# Shaping a minibinder for a cyclodeaminase/cyclohydrolase domain protein

Our target was a cyclodeaminase/cyclohydrolase domain-containing protein from the Terrabacteria group.

Target sequence: MTETSVRQLSTHISNQNHAMAGATIGASAALACSLGQVCVRLNIKHQEDTKEQVTMEEAASRLDAIRQQLLRLADEDGAAIAAFAALRDAGRELSGQEMLCQLPADITHFAIEAADILQQARPRIHQQQDDLEMAIRLLNGAARAAILLLDSNLRIWPEPELLATFEPVLAELLNEMQILDPVERIRT

The site lay mostly on helices. One stretch of the target ran from the charged Arg72, Asp75 and Glu76 through an alanine-rich surface to Leu87 and Ala90. A loop carrying Arg92 and Gly96 then led into another helical stretch, from Glu98 and Met99 to Asp106.

Starting sequence of the 90-residue minibinder: SGNWYLIFMGKIYVAFAEAKKDGDEIPIDDFNALLAVFLDILGDYFGGKDPDRYNRAKALMEAARDDPTEENVAALKQFVDDLEAEIDAQ

Here is the predicted structure of the unmutated complex.
């Protein structure tokens, strides 16, 4: 799925008889990581000392790993929701609700981590400051959409064991999300 | 978390093969999406160092998709169960 062009992915999502919300959010977050990673990488040469260069190189490397993980999670979510829908349509016993809760939780966590890395990089960004802020806002949106997807699935499938597992996860993610900056205009 | 998703995808794929064995219609595109995701995660789990088991998994999954006999589905299920036991022992 995420090995195809953006046009092919968009067309595929639009043609499904089920919502591909997790895949959409995960892919969107991965694109935001790509933009943020470029902003960080292009500013390595502008650092005054080796320690700051290493810090920026490590940030770029971690963003690349998060990007790849988000693409994997998008593919996994797309396959999982398609499988769940097919089993339901065949009248089979439904399983996969735990996975369909864990995937948006993981996407939320990685989107928050990526946004935090970019926020911590701000003092070292000498060019592309506005593009960095655009990447942060996209990741903020992706994190908020992914946590909403988790919360929505717990409303749809309010099974006692599922709630016992994921209510603490949701609470921790809401707490992690507090590191995300409010959206403000950039003109002073 | 990749190991967790590997076993879960394997079990869903077995459920697809069981449904097809019982005469239900499962869209081939959904089968192939699960196959691709499972093999991608399995390849990562092996670190590219166990082509024999990778190729066996692929063959079992394709057989259960294309010819979902009780024997073929059971062989695939056993492979997934053995993989789960291996991961649980780590």
């Amino acid at each position: 799925m995420t090995e195809t062009s953006v046009r092919q992915l968009s067309t595929h999502i639009s043609n499904q008889n089920h919502a591909m919300a997790g895949a959409t959010i995960g892919a969107s977050a991965a694109l935001a990581c790509s933009l943020g990673q470029v902003c960080v990488r292009l500013n390595i040469k502008h650092q005054e000392d080796t320690k700051e260069q290493v810090t920026m190189e490590e940030a770029a490397s971690r963003l690349d790993a998060i990007r790849q993980q988000l693409l994997r999670l998008a593919d996994e979510d797309g396959a999982a929701i398609a499988a769940f829908a097919a089993l339901r349509d065949a009248g089979r016993e439904l399983s996969g609700q735990e996975m369909l809760c864990q995937l948006p939780a993981d996407i939320t966590h990685f989107a928050i981590e990526a946004a935090d890395i970019l926020q911590q990089a701000r003092p070292r960004i000498h060019q592309q400051q506005d593009d960095l802020e655009m990447a942060i806002r996209l990741l903020n949106g992706a994190a908020r959409a992914a946590i909403l997807l988790l919360d929505s699935n717990l409303r749809i499938w309010p099974e006692p064991e599922l709630l016992a597992t994921f209510e603490p996860v949701l609470a921790e993610l809401l707490n992690e999300m507090q590191i995300l900056d409010p959206v403000e205009r950039i003109r002073t | 978390s990749g190991n967790w998703y590997l076993i879960f995808m394997g079990k869903i794929y077995v459920a697809f093969a069981e449904a097809k064995k019982d005469g239900d219609e499962i869209p081939i595109d959904d089968f192939n999406a699960l196959l691709a995701v499972f093999l991608d995660i399995l390849g990562d789990y092996f670190g590219g160092k166990d082509p024999d088991r990778y190729n066996r998994a692929k063959a079992l999954m394709e057989a259960a998709r294309d010819d979902p006999t009780e024997e073929n589905v059971a062989a695939l299920k056993q492979f997934v169960d053995d993989l789960e036991a291996e991961i649980d022992a780590q």

The binder faced this site with its first two helices and the loop between them. Each design made a swap in the incumbent, the best design up to that point, and was compared with it. All the structures were modelled, so every effect on binding is a prediction rather than a measurement.

## 1. D44Y

Introducing D44Y gave no real shift in predicted binding. Asp44, on the binder's second helix, had formed a salt bridge with the target's Arg72. Tyrosine rested against that arginine instead, and the binder's Tyr5 gained a hydrogen bond to the target backbone at Gln102. The gains may have offset the lost charge pair, and the incumbent stayed.

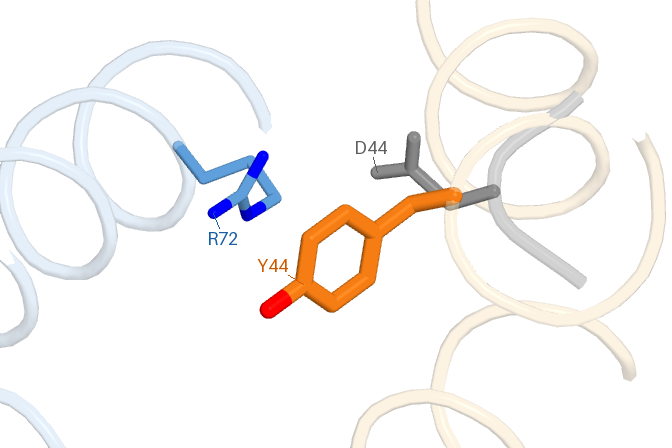
D44Y beside the target's Arg72, with the old side chain in gray, the new one in orange and the target in blue. The close-ups each come from a single predicted structure, whose polar contacts are dashed; only those that persist from model to model count as bonds in the text.

## 2. I26V

The I26V swap compromised predicted affinity. Ile26 sat in the binder's loop without any consistent target contact, yet the valine version could not be placed reliably on the target. The contacts don't explain this, though isoleucine may have supported the loop's shape.

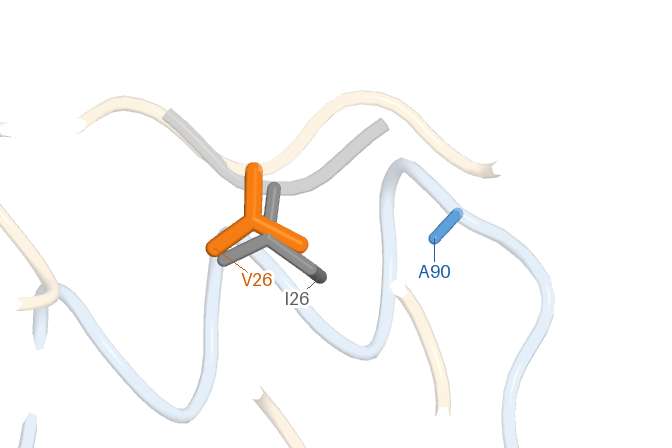
I26V, shown with the target's Ala90.

## 3. D22E

Built from the incumbent, the D22E design was predicted to be the weaker binder. Asp22, on the binder's first helix, had lain against the target's Arg92 in a salt bridge. Glutamate kept the charge, but the binding arrangement became uncertain, suggesting that side-chain length mattered here.

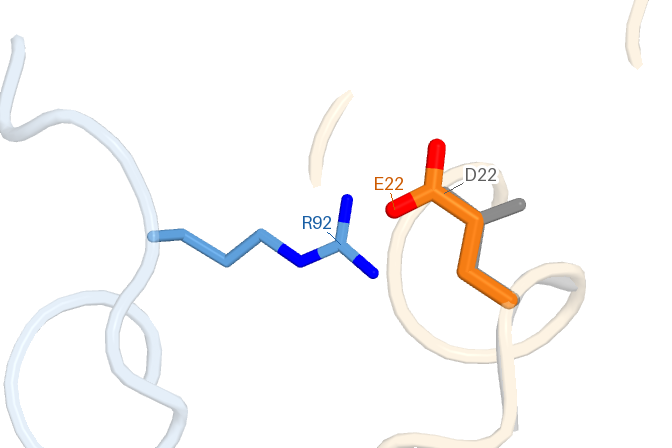
D22E and the target's Arg92, with the variant overlaid on the earlier design's pose.

## 4. L34D

Once the binder acquired L34D, the complex was expected to be less stable. Leu34, on the binder's second helix, had only grazed the target's Ala79 and Ala83. With aspartate, no convincing complex emerged, perhaps because alanines offer a charged group nothing in return for the water it sheds.

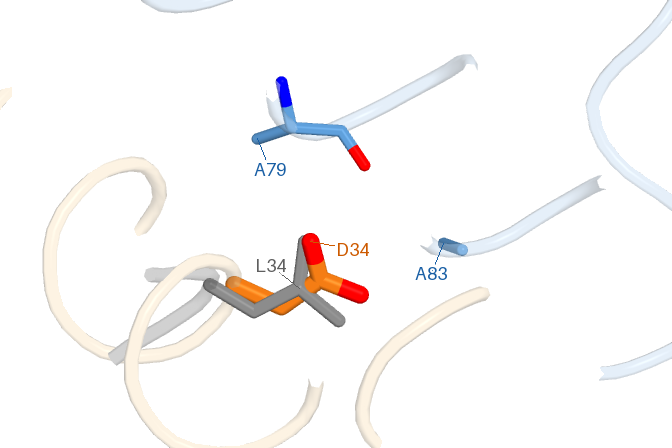
L34D opposite the target's Ala79 and Ala83.

## 5. D22S

When D22S was applied, the modelled hold on the target weakened. Serine had no charge to sustain the salt bridge with the target's Arg92, and the binder's placement was unresolved. Taken with glutamate, this suggested that position 22 needed both a negative charge and a short reach.

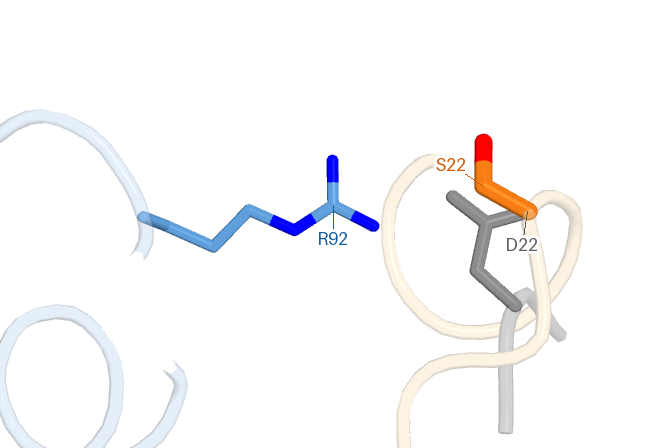
D22S next to the target's Arg92.

## 6. A19E

Introducing A19E brought a decline in predicted binding. Ala19, on the binder's first helix, had nestled against the target's Arg92. You might expect glutamate to pair with that arginine, but the design had no dependable bound orientation. It may have been too bulky, or too near the binder's own Asp22 and Asp24.

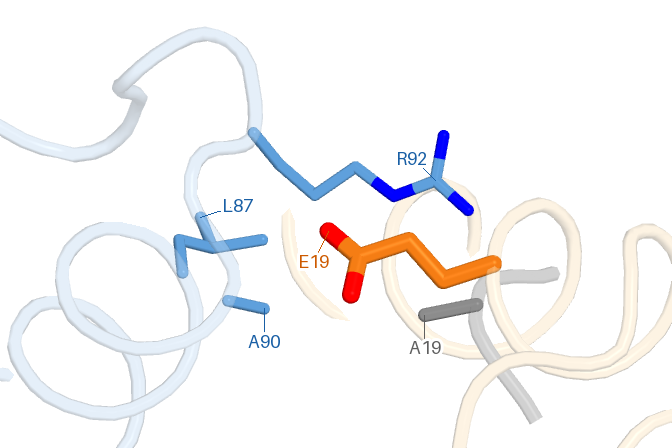
A19E with the target's Leu87, Ala90 and Arg92.

## 7. D24W

The D24W swap lowered computed affinity. In the binder's loop, Asp24 had touched the target's Ala90 and formed a salt bridge with its Arg92. Tryptophan left the docking in doubt. It removed a charge and added bulk at once, and either could have been responsible.

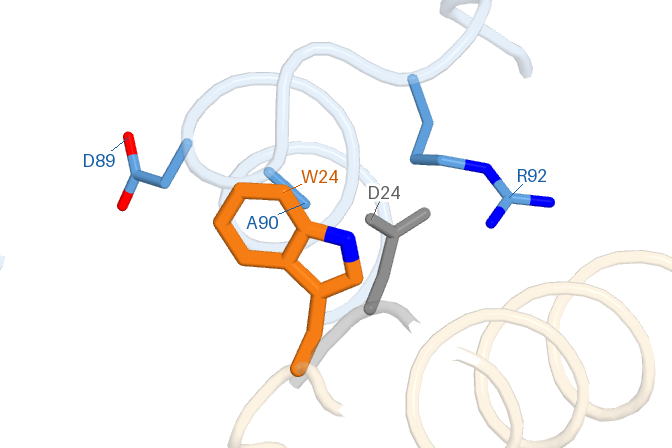
D24W with the target's Asp89, Ala90 and Arg92.

## 8. A19Y

The A19Y design, made from the incumbent, was modelled as the weaker binder. Alanine had fitted against the target's Arg92, whereas tyrosine yielded no trustworthy complex. Since acidic and aromatic replacements both fared worse, limited room at position 19 was the simplest reading.

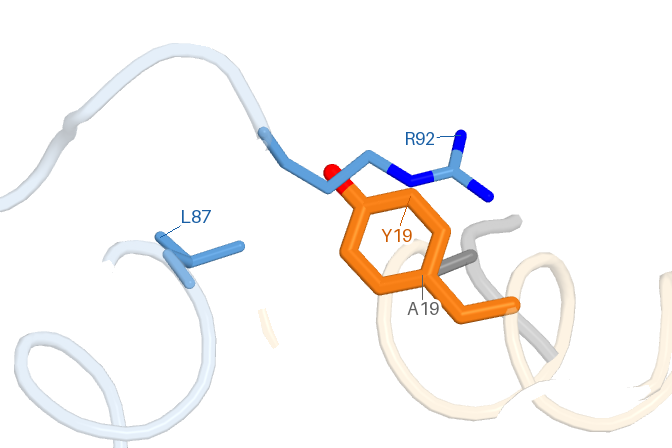
A19Y beside the target's Leu87 and Arg92.

## 9. L34W

With L34W in the binder, the complex was predicted to be less stable. Leucine's light contact with the target's Ala79 and Ala83 gave way to an ill-defined binding mode. Alongside the aspartate result, this pointed to a preference for a moderately sized, nonpolar side chain.

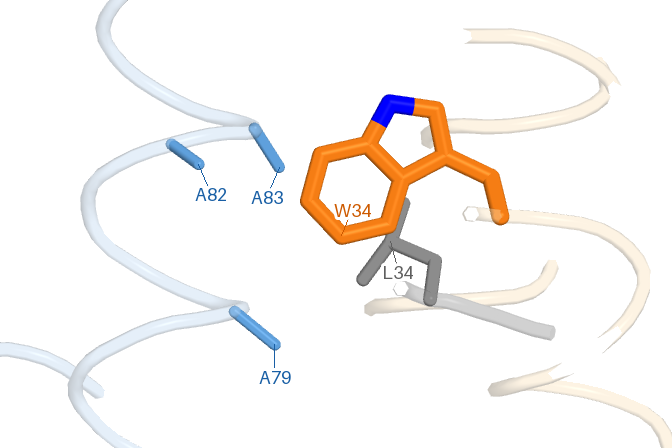
L34W facing the target's Ala79, Ala82 and Ala83.

## 10. M9H

Applying M9H loosened the predicted association. Met9, on the binder's first helix, had lain against the target's Glu76 and Met99. With histidine, the binder could not be positioned with any certainty, possibly because a polar ring replaced methionine's greasy surface poorly. The starting design was still the incumbent.

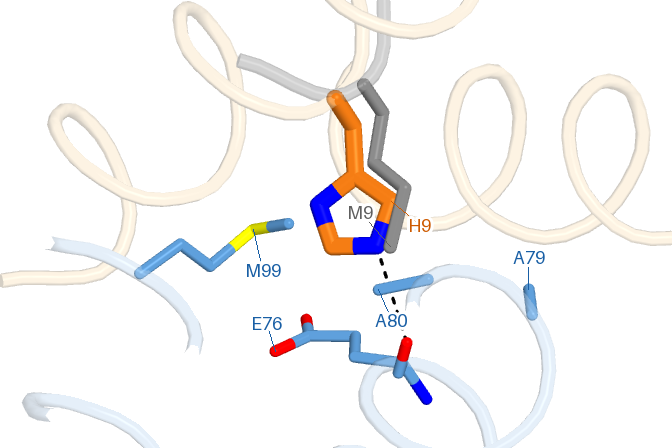
M9H among the target's Glu76, Ala79, Ala80 and Met99.

## 11. M9F

Introducing M9F gave a large improvement in predicted binding. Where methionine had met the target's Glu76 and Met99, phenylalanine met Glu76 and Ala80. Its broad, nonpolar ring probably covered this part of the target helix better, and the histidine result suggested that a ring alone was not enough. This design became the incumbent.

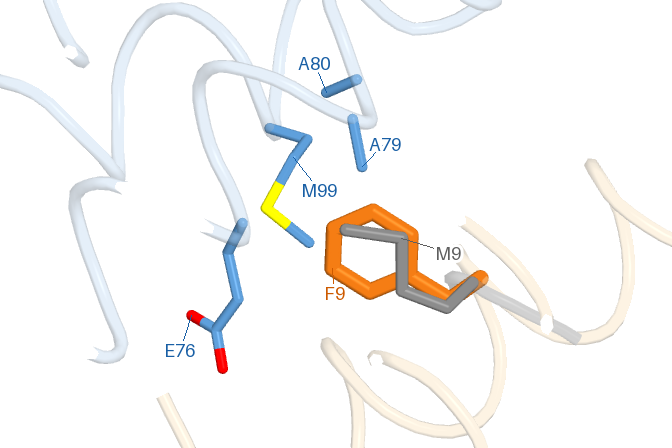
M9F with the target's Glu76, Ala79, Ala80 and Met99.

## 12. F16L

The F16L swap boosted predicted affinity. Phe16, on the binder's first helix, had spanned the target's Ala83, Ala86 and Leu87, while leucine kept only Leu87. However, the binder's Ile12 now reached that same leucine, and its Ala33 met the target's Ala79. The smaller side chain may have let its neighbours settle closer. F16L was carried forward with M9F.

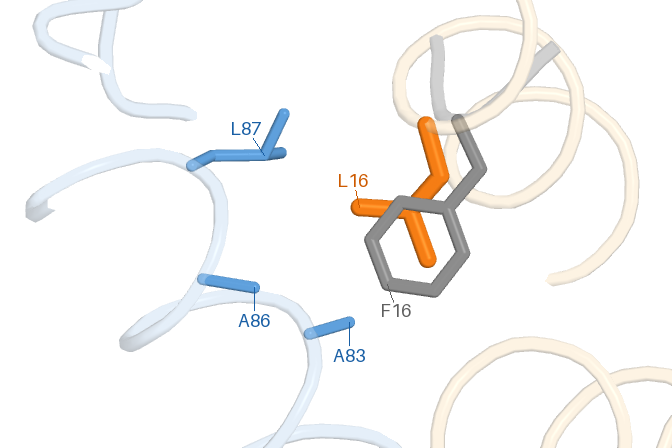
F16L against the target's Ala83, Ala86 and Leu87.

## 13. V37R

Built from this new incumbent, the V37R design was predicted to be a far weaker binder. Both valine and arginine, on the binder's second helix, touched the target's Asp75 and Glu76, so the contacts alone don't account for the drop. No salt bridge appeared, and arginine may have been crowded against the acids without pairing with them. Valine stayed.

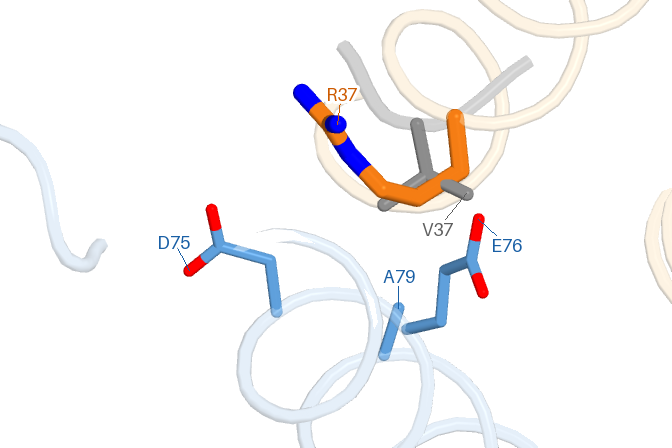
V37R near the target's Asp75, Glu76 and Ala79.

## 14. F9L

Once the binder took on F9L, the modelled complex was less stable. Leucine touched the target's Met99 in place of Glu76 and Ala80. The binder's Tyr5 also lost the target's Glu76, and its Ile12 lost the target's Ala83 and Leu87.

In exchange, Tyr5 gained hydrogen bonds to the target backbone at Gln102 and Leu103, and the binder's Ile41 met the target's Glu76. Apparently these could not make up for the missing ring, so phenylalanine remained.

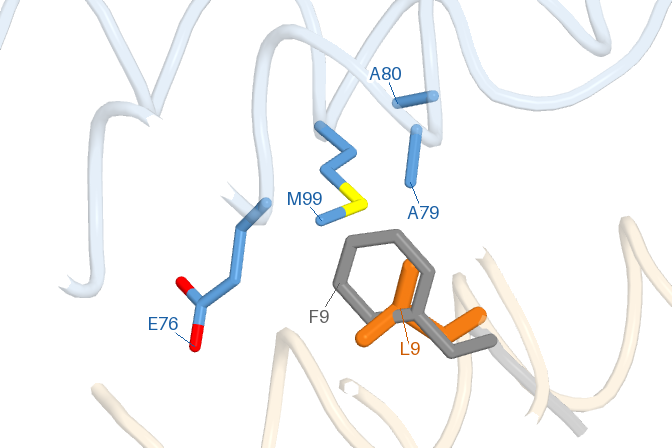
F9L among the target's Glu76, Ala79, Ala80 and Met99.

## 15. I41R

When I41R was applied, the predicted grip on the target strengthened greatly. Ile41, on the binder's second helix, had scarcely reached the target's Glu76. Arginine formed a salt bridge with it and lay against the target's Arg72, despite their like charges.

The interface shifted elsewhere too. The binder's Tyr5 traded the target's Glu76 for Leu73, and its Val37 gained the target's Ala79, while its Phe9 and Ile12 lost the target's Ala80 and Ala83, respectively. The binder's Asp40 also came near the similarly charged target Glu76. The new salt bridge plausibly outweighed these costs, and this design became the incumbent.

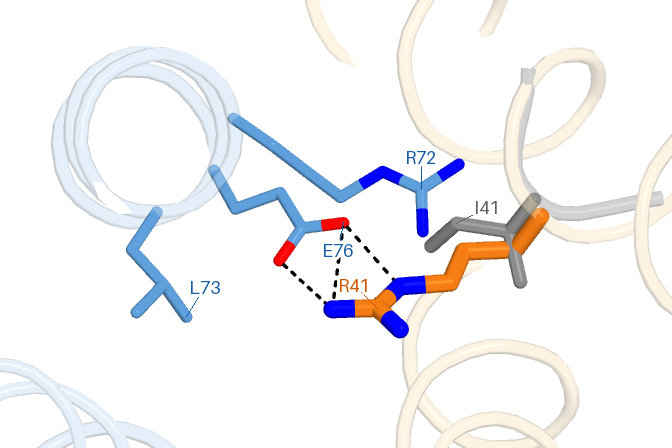
I41R with the target's Arg72, Leu73 and Glu76.

## 16. F9K

Introducing F9K produced a steep decline in predicted binding. Lysine kept phenylalanine's contacts, by now the target's Glu76 and Met99, and even added a salt bridge to Glu76. The binder's Ile12 gained the target's Gly96, but its Leu34 lost the target's Ala79 and Ala83, and its Val37 also left Ala79. A charge pair seemed a poor substitute for nonpolar packing here, and the incumbent stood.

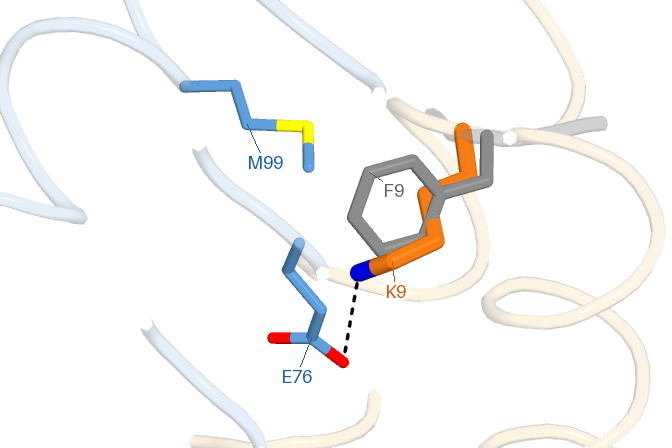
F9K beside the target's Glu76 and Met99.

## 17. F8Q

The F8Q swap raised computed affinity. On the binder's first helix, phenylalanine and glutamine both rested against the target's Met99, so the contacts left the gain unexplained. A polar side chain might be more comfortable if this position is partly exposed to water. The swap was kept.

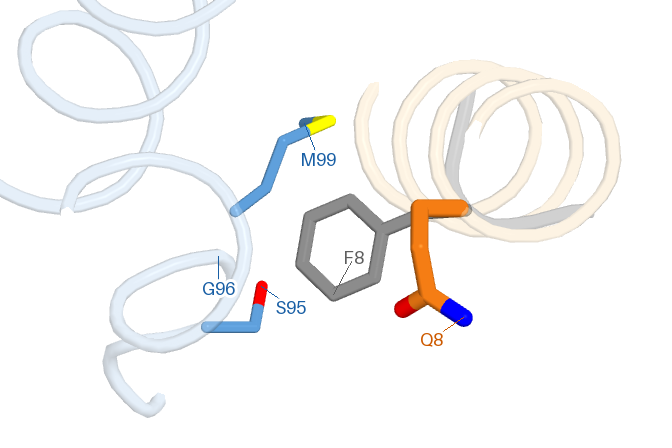
F8Q with the target's Ser95, Gly96 and Met99.

## What this target wants from a binder

The best design overall carried F8Q/M9F/F16L/I41R. It was predicted to bind far better than the start, with a confidently modelled interface.

Final sequence: SGNWYLIQFGKIYVALAEAKKDGDEIPIDDFNALLAVFLDRLGDYFGGKDPDRYNRAKALMEAARDDPTEENVAALKQFVDDLEAEIDAQ

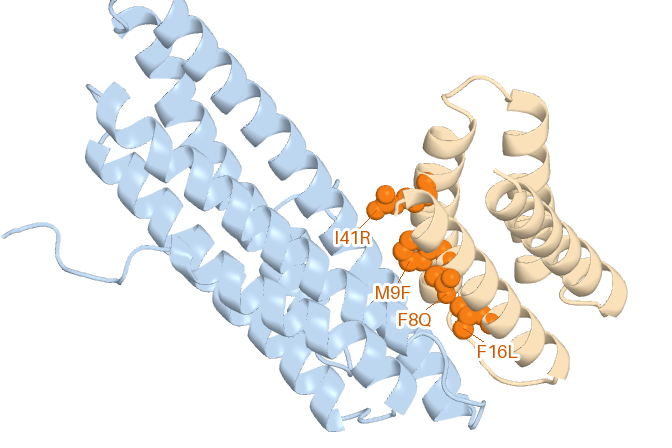
The whole final complex, with the target in pale blue, the binder in pale orange and the side chains of F8Q/M9F/F16L/I41R as orange spheres.

So what did the predictions favor? The largest gains came around the target's Glu76, from a nonpolar aromatic ring at binder position 9 and a salt-bridging arginine at 41. Leucine at 16 and glutamine at 8 were each preferred to phenylalanine. The binder's Trp4 and Tyr5, never varied, covered the target's Met99 and Gln102, with Tyr5 hydrogen-bonded to the target's Asp106.

Around the target's Arg92, the predictions favored a small alanine at binder position 19 and aspartates at 22 and 24. The target's Arg72 paired with the binder's Asp40 and Asp44, although tyrosine had served about as well at 44 in the starting design. Modest nonpolar side chains suited the binder's Leu34 and Val37 positions, and its loop did better with isoleucine than valine at 26.

The predictions argued against histidine, leucine or lysine at 9, extra bulk at 19, 24 or 34, a longer or uncharged side chain at 22, and aspartate at 34 or arginine at 37. A nearby opposite charge was not enough: positive side chains at 9, 37 and 41 all reached the target's Glu76, and only the one at 41 improved predicted binding.